# Side-chain changes in a minibinder for a LarC family protein

An exposed β-strand offers a binder backbone hydrogen bonds, but water offers them too, and the side chains along the strand must also be accommodated. This site, on a LarC family nickel insertion protein from Candidatus Micrarchaeota, mixed acidic, basic and nonpolar groups across its strands and a neighboring helix. The problem was how to cover that varied surface with a 75-residue minibinder.

Target sequence: MIEECMLETNLDDISGEILGYTAERLLAEGAKDVCFIPIFAKKGRPGFMLQVICEKKDSRRLAAIIMEETGTLGVREVIFRKHIAKRKIKEVKTKFGKVRVKISETPGLNRVKPEYEDVRKISMKLKKPYREVYDEIVKSFQRQF

Starting binder: GEIEEISLNLTREEAEELYAEMERMFRSMRPDDFDPNDPAYNLFINIYLALRRAVNSGYDVFEIRYIFYPDRLAR

Structure prediction before any mutation:
């Protein structure tokens, strides 16, 4: 499992000196990365979105520093988690014959992809567009599972 | 004051569903409703923005938090 933590807040009406010091302090306090992204708020007011990459264990302390140094009312935190999808290949009976189908299984989301070469051979043999053959194979899989 | 947080642990499917619902709510708001110092709007918009970041990230499972000082927000 791969995990990233991002802290984020929108800042306006803040001097470059405060932004620079805030970034320096955050890095000194263990942030992995600090950047400012130019933004235009509602009504076209210029500002910055502050983004900080850090470990989850540091996130609350770093968020407090952000609020203390910038005066922002709050800080958004997003922790991203990435599963490594299981990959397996199954043969599926279709009206075109048996076709190998690659299945990527993730909890709550399955993705199905027929093998290119199998689809290509059927498409050429039947003189049907690749996409039509592809779509029929996917439909046949969905009926069986 | 004390720091408080709102925390959500979401699968991608749950995040997409909640994001879609919050987007509909956001679209129903009138321009006069957009006050970042209004506590209800501040909480809503920051959860919405965190959720948007998560949904658009390409990752599968999320923890989303909004960390804030409630007494500063309630002013």
């Amino acid at each position: 499992m791969i995990e990233e933590c991002m802290l984020e807040t929108n800042l306006d009406d803040i001097s470059g000196e405060i932004l620079g010091y805030t970034a320096e302090r955050l890095l000194a306090e263990g942030a992995k990365d600090v950047c400012f992204i130019p933004i235009f708020a509602k009504k076209g007011r210029p500002g910055f979105m502050l983004q900080v990459i850090c470990e989850k264990k540091d996130s609350r302390r770093l968020a407090a520093i952000i609020m203390e140094e910038t005066g922002t009312l709050g800080v958004r935190e997003v922790i991203f988690r990435k599963h490594i999808a299981k990959r397996k290949i199954k043969e599926v009976k279709t009206k075109f014959g048996k076709v190998r189908v690659k299945i990527s299984e993730t909890p709550g989301l399955n993705r199905v992809k027929p093998e290119y070469e199998d689809v290509r051979k059927i498409s050429m043999k039947l003189k049907k567009p690749y996409r039509e053959v592809y779509d029929e194979i996917v439909k046949s899989f969905q009926r069986q599972f | 004051g004390e720091i408080e947080e709102i925390s959500l642990n979401l699968t991608r499917e749950e995040a997409e569903e909640l994001y879609a619902e919050m987007e509909r709510m956001f679209r129903s708001m009138r321009p006069d409703d957009f006050d970042p110092n209004d506590p209800a709007y501040n909480l809503f918009i920051n959860i919405y923005l965190a959720l948007r970041r998560a949904v658009n990230s390409g990752y599968d499972v999320f923890e989303i938090r909004y960390i804030f000082y409630p007494d500063r927000l309630a002013r």

All structures and binding changes described here came from a computational model's assessment of predicted interfaces, and none was measured.

In the starting complex, the binder's second strand paired with the target strand running from Val75 to Arg81. The binder's second helix lay over target Arg76, Val78 and Phe80, while its N-terminal loop reached the helix carrying target Arg60. Each variant was compared with the parent sequence, meaning the best design up to that point.

## Valine in place of Glu63

Predicted binding was weaker with valine in place of Glu63, on the binder's pairing strand. The glutamate had formed salt bridges with target Lys56 and Arg81. Valine kept the backbone hydrogen bond and side-chain contact with target Ile79, but losing both ion pairs probably outweighed its natural preference for strands.

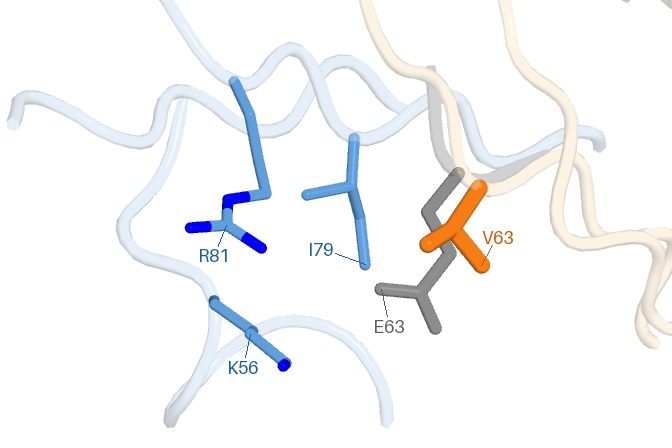
Valine in place of Glu63 near target Lys56, Ile79 and Arg81, with the old side chain gray, the new one orange and target residues blue. In every panel, a dashed line is a polar contact in that particular model; only those that persist from model to model count as bonds in the text.

## Leucine in place of Ile67

Leucine in place of Ile67, farther along that strand, left predicted binding about the same. The backbone bond to target Val75 survived, the contact with target Ala63 disappeared, and binder Pro36 picked up a contact with target Lys42. The two nonpolar isomers seemed to serve equally, and the parent sequence was retained.

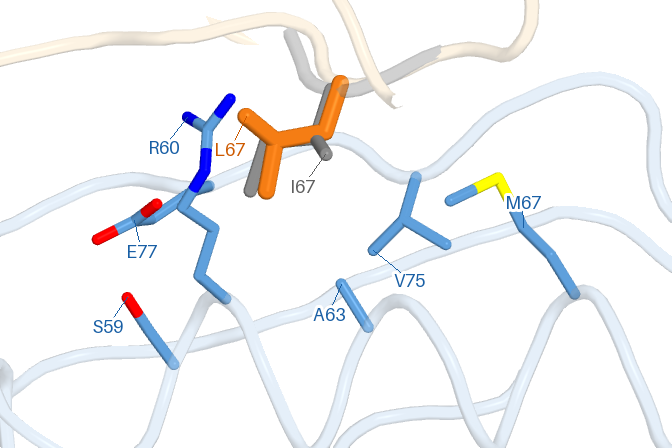
Leucine in place of Ile67, with target Ser59, Arg60, Ala63, Met67, Val75 and Glu77.

## Tryptophan in place of Ala50

Tryptophan in place of Ala50 was predicted to destabilize the complex severely. The alanine, on the binder's second helix, had rested against target Arg76. No reliable binding arrangement emerged for the variant, perhaps because an indole could not fit where a methyl group had sat.

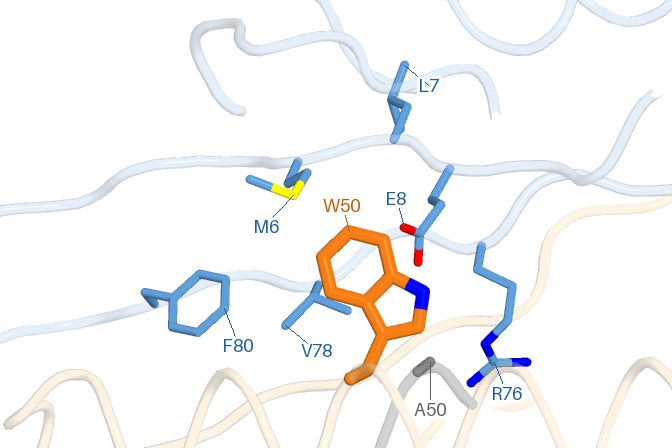
Tryptophan in place of Ala50, with target Met6, Leu7, Glu8, Arg76, Val78 and Phe80.

## Proline in place of Arg65

With proline in place of Arg65, predicted binding was far weaker. This strand arginine had engaged target Glu77 through a backbone hydrogen bond, close packing and a salt bridge. The variant's placement was uncertain. Proline lacks both the charge and the backbone NH, and either loss could have mattered.

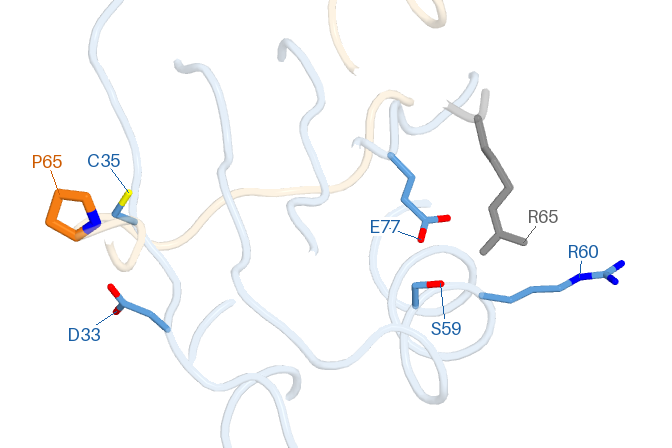
Proline in place of Arg65, overlaid on the parent complex, with target Asp33, Cys35, Ser59, Arg60 and Glu77.

## Lysine in place of Glu13

Lysine in place of Glu13 made no appreciable difference to predicted binding. Neither residue, on the binder's first helix, maintained contact with the target, which probably explained why a full charge reversal was tolerated. The change was not kept.

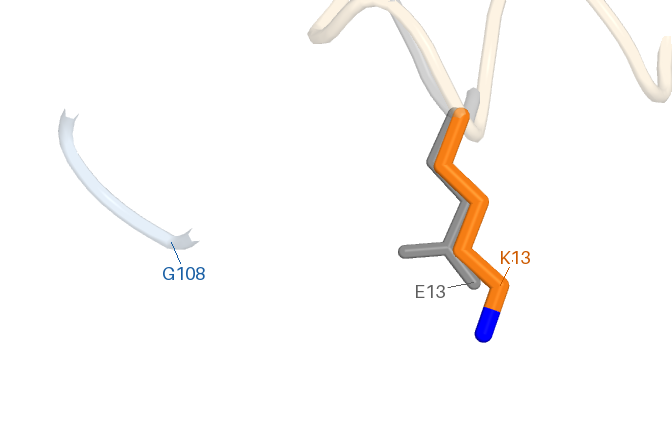
Lysine in place of Glu13, with target Gly108.

## Valine in place of Leu49

Valine in place of Leu49 sharply weakened predicted binding. Like its helical neighbor Ala50, the leucine had leaned on target Arg76. The variant could not be placed with any certainty. Valine's shorter reach, or its poorer suitability for a helix, may have undermined that packing.

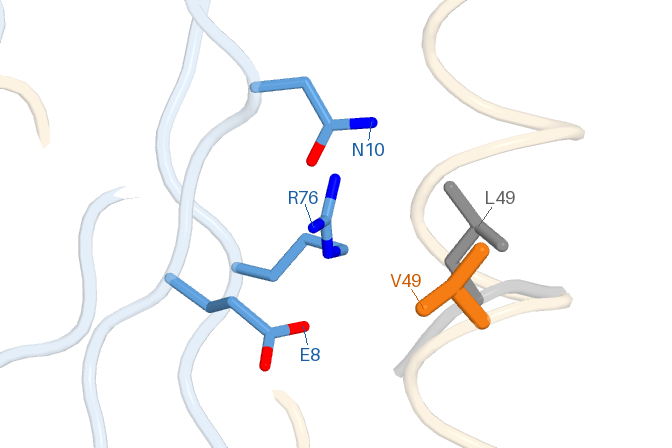
Valine in place of Leu49, overlaid on the parent complex, with target Glu8, Asn10 and Arg76.

## Tyrosine in place of Glu63

Tyrosine in place of Glu63 was predicted to destabilize the complex. As valine had, it preserved the strand's interactions with target Ile79 and gave up the salt bridges to target Lys56 and Arg81. Two very different neutral residues had now fallen short, suggesting that negative charge was the useful property here.

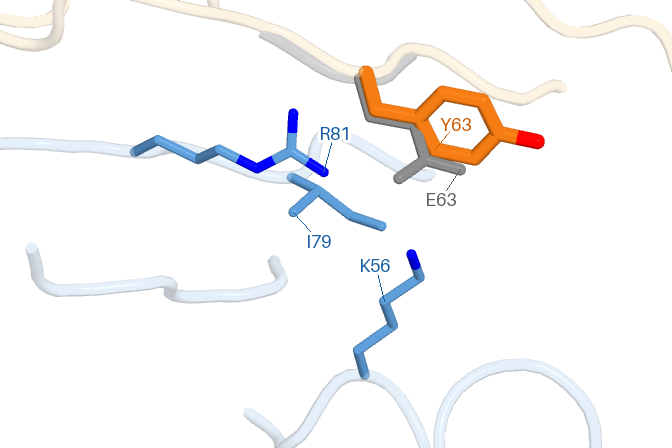
Tyrosine in place of Glu63, with target Lys56, Ile79 and Arg81.

## Tryptophan in place of Ile67

Predicted binding was stronger with tryptophan in place of Ile67. It retained the backbone bond to target Val75 and the contact with target Ala63, and it added packing against target Arg60 and a hydrogen bond to target Glu77. An indole, with its broad face and NH donor, plausibly suited this meeting point of target helix and strand. The gain came even though binder Tyr59 lost its contact with target Arg81 and binder Glu63 lost its salt bridge to the same residue. This variant became the parent sequence.

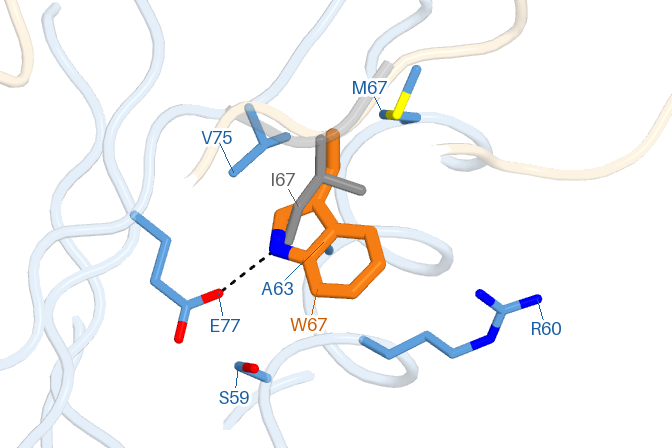
Tryptophan in place of Ile67, with target Ser59, Arg60, Ala63, Met67, Val75 and Glu77.

## Histidine in place of Arg53

Histidine in place of Arg53, on the second helix, gave weaker predicted binding. Arginine had stretched across target Met6 and Val78 and formed a salt bridge with target Glu8. Histidine still touched Met6 and traded Val78 for Phe80, but met Glu8 only through packing and a hydrogen bond. The short, mostly neutral ring was apparently a poor substitute for a long cation.

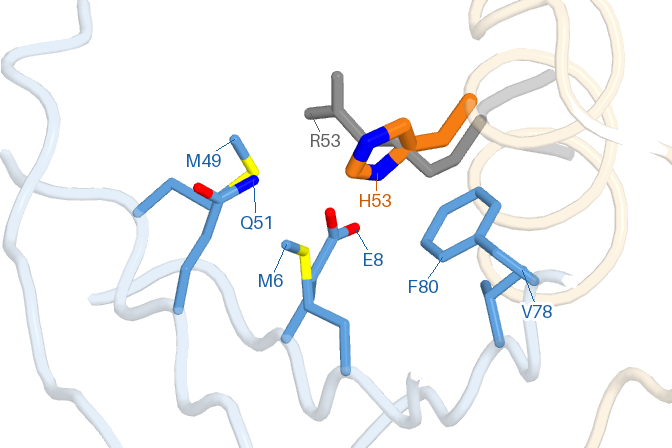
Histidine in place of Arg53, with target Met6, Glu8, Met49, Gln51, Val78 and Phe80.

## Valine in place of Ser57

The complex was predicted to be less stable with valine in place of Ser57. Serine had sat against target Phe80 from the second helix, whereas the more hydrophobic valine only grazed the ring. Binder Ala54 gained a contact with target Val78, but binder Glu63 moved near the like-charged target Glu3. The branched side chain may have nudged the binder into a poorer fit.

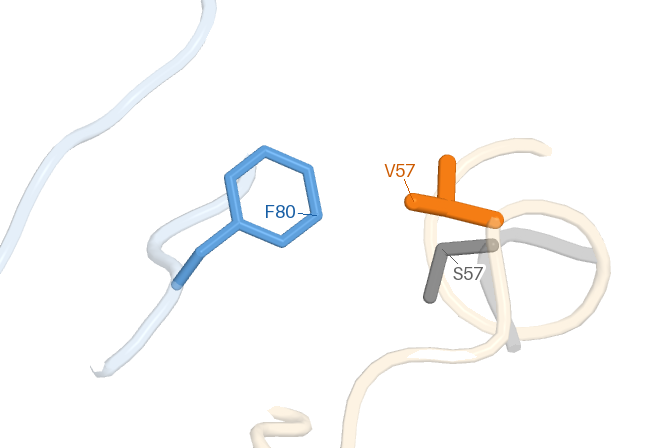
Valine in place of Ser57, with target Phe80.

## Glutamate in place of Val61

Glutamate in place of Val61 was predicted to stabilize the complex. Near the start of the pairing strand, valine had simply lain against target Arg81. Glutamate made a backbone hydrogen bond to that residue and reached target His83. Binder Arg53 also regained target Phe80, and binder Tyr59 met target Glu4 and Arg81. An acid may have suited this basic stretch, although no new salt bridge appeared. The change joined Trp67 in the parent sequence.

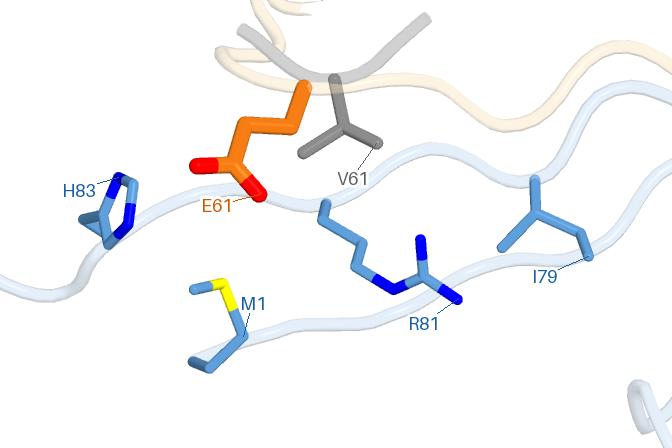
Glutamate in place of Val61, with target Met1, Ile79, Arg81 and His83.

## Methionine in place of Ile3

Predicted binding was essentially unchanged by methionine in place of Ile3, in the N-terminal loop. Isoleucine had covered target Arg60, Ala64 and Met67. Methionine exchanged Met67 for Ala63 and added a hydrogen bond involving the backbone at Arg60. The target helix seemed to accept either nonpolar shape, and Ile3 stayed.

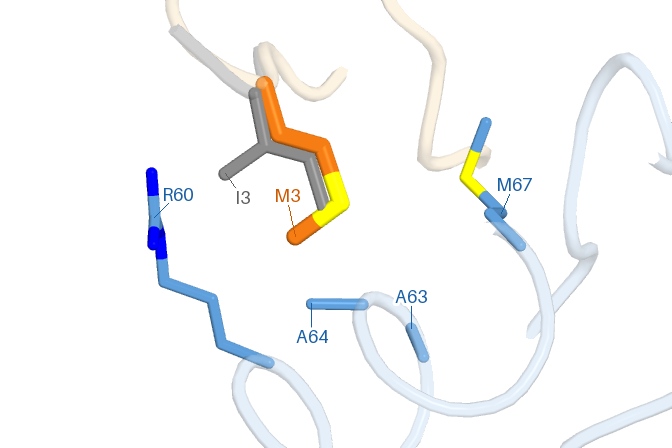
Methionine in place of Ile3, with target Arg60, Ala63, Ala64 and Met67.

## Glutamine in place of Arg65

Glutamine in place of Arg65 made predicted binding much weaker. The backbone bond and packing with target Glu77 both remained, but the salt bridge was gone, and binder Glu61 lost touch with target His83. Because strand pairing survived, this variant pointed to the positive charge more clearly than proline had.

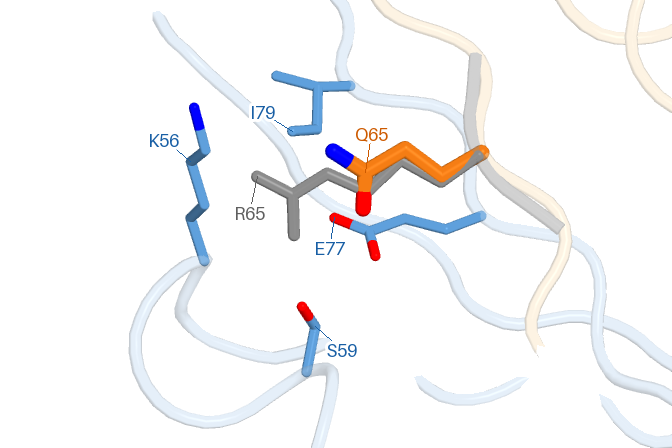
Glutamine in place of Arg65, with target Lys56, Ser59, Glu77 and Ile79.

## Leucine in place of Arg65

A large predicted destabilization followed from leucine in place of Arg65. No dependable model of the complex was obtained. Leucine could mimic part of arginine's hydrocarbon stem but offered nothing to the carboxylate of target Glu77. Proline, glutamine and leucine all lacked the charge, the simplest explanation for their shared outcome.

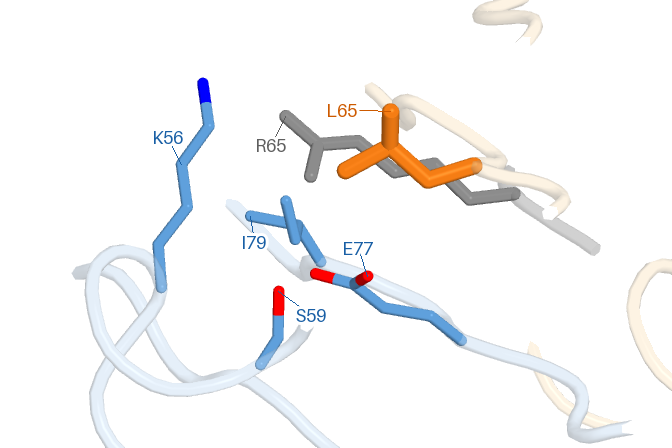
Leucine in place of Arg65, overlaid on the parent complex, with target Lys56, Ser59, Glu77 and Ile79.

## Glutamate in place of Phe62

Predicted binding was far weaker with glutamate in place of Phe62. The strand phenylalanine had nestled against target Phe80, and without it the binder's position was unresolved. A carboxylate beside that ring would probably lose hydration for little return. Acids had suited binder positions 61 and 63, but adjacent strand residues point to opposite faces.

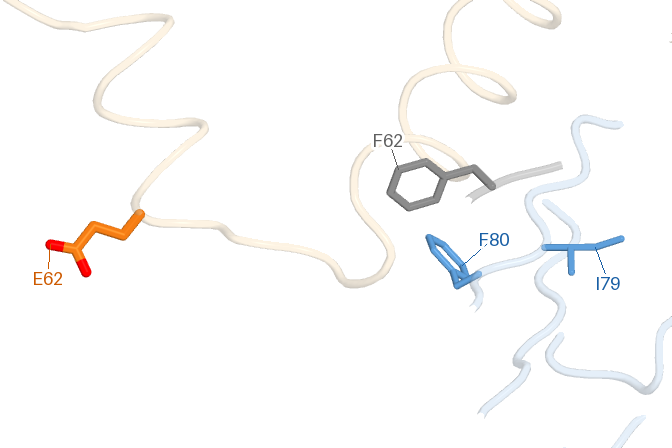
Glutamate in place of Phe62, overlaid on the parent complex, with target Ile79 and Phe80.

## Asparagine in place of Trp67

Asparagine in place of Trp67 was predicted to destabilize the complex greatly. Tryptophan had covered target Arg60 and Ala63 while bonding to target Val75 and Glu77. The variant yielded no trustworthy bound structure. Asparagine can donate hydrogen bonds too, so the likelier deficit was the nonpolar bulk that isoleucine, leucine and tryptophan all supplied.

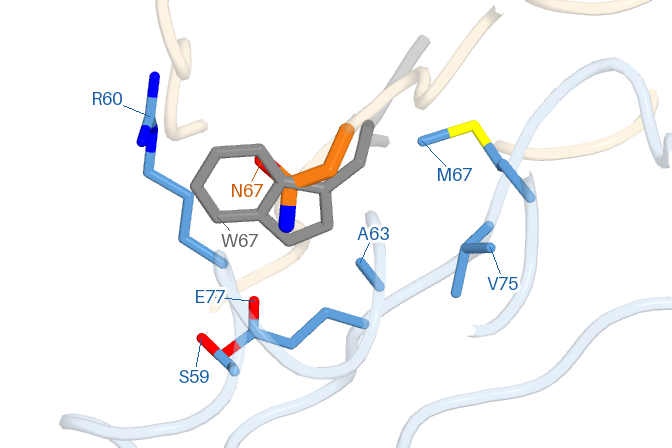
Asparagine in place of Trp67, overlaid on the parent complex, with target Ser59, Arg60, Ala63, Met67, Val75 and Glu77.

## Phenylalanine in place of Tyr66

Phenylalanine in place of Tyr66 strengthened predicted binding. This strand tyrosine had touched target Gly74, Val75 and Arg76, whereas phenylalanine touched only Gly74. Elsewhere, binder Ile3 gained target Ala63 and binder Arg65 gained target Ile79. The contacts did not clearly explain the improvement, though removing the hydroxyl may have lowered the cost of burying the ring. The change was carried into the parent sequence.

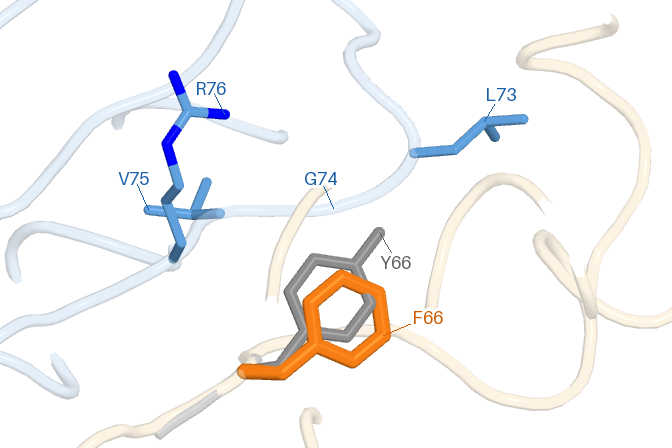
Phenylalanine in place of Tyr66, with target Leu73, Gly74, Val75 and Arg76.

## Leucine in place of Tyr59

With leucine in place of Tyr59, predicted binding fell steeply. From the loop before the pairing strand, tyrosine had spanned target Glu4, Phe80, Arg81 and Lys82, and leucine reached only Phe80. Binder Asp60 lost its backbone bond to target Arg81 and its contact with target Lys82, binder Arg53 left Phe80, and binder Glu63 approached target Glu3, another acid. The broad ring had probably braced this whole end of the interface.

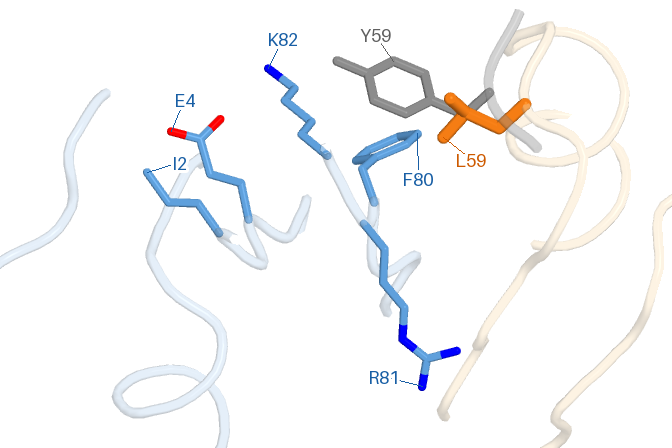
Leucine in place of Tyr59, with target Ile2, Glu4, Phe80, Arg81 and Lys82.

## The resulting design

The best design combined tryptophan in place of Ile67, glutamate in place of Val61 and phenylalanine in place of Tyr66, all on the pairing strand. Its predicted binding was far stronger than that of the starting binder. In its confidently modelled interface, binder Glu61 formed a hydrogen bond to target His83, and binder Glu63 again bridged both target Lys56 and Arg81.

Final binder: GEIEEISLNLTREEAEELYAEMERMFRSMRPDDFDPNDPAYNLFINIYLALRRAVNSGYDEFEIRFWFYPDRLAR

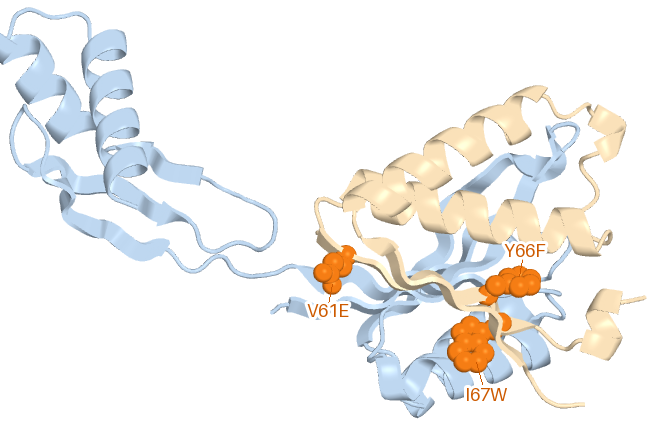
The whole final complex, with the target pale blue, the binder pale orange and side chains that differ from the start as orange spheres.

## What this target wants from a binder

The predictions favored a binder strand paired with target Val75 through Arg81 and carrying well-placed charges. These were arginine at binder position 65 for target Glu77, glutamate at 63 for target Lys56 and Arg81, and glutamate at 61 near target His83. From the helix, binder Arg53 supplied a partner for target Glu8.

Aromatic residues were favored around those charges: binder Tyr59 and Phe62 at target Phe80, Phe66 at target Gly74, and Trp67 against the target helix, within reach of Glu77. On the binder's second helix, the preferred residues were Leu49 and a small Ala50 over target Arg76, and a small Ser57 beside target Phe80. Binder positions 3 and 13 tolerated the substitutions tried.

The predictions argued against neutralizing binder positions 53, 63 or 65, adding bulk at 50 or 57, shrinking 49 or 59, and putting an acid at 62 or a small polar residue at 67.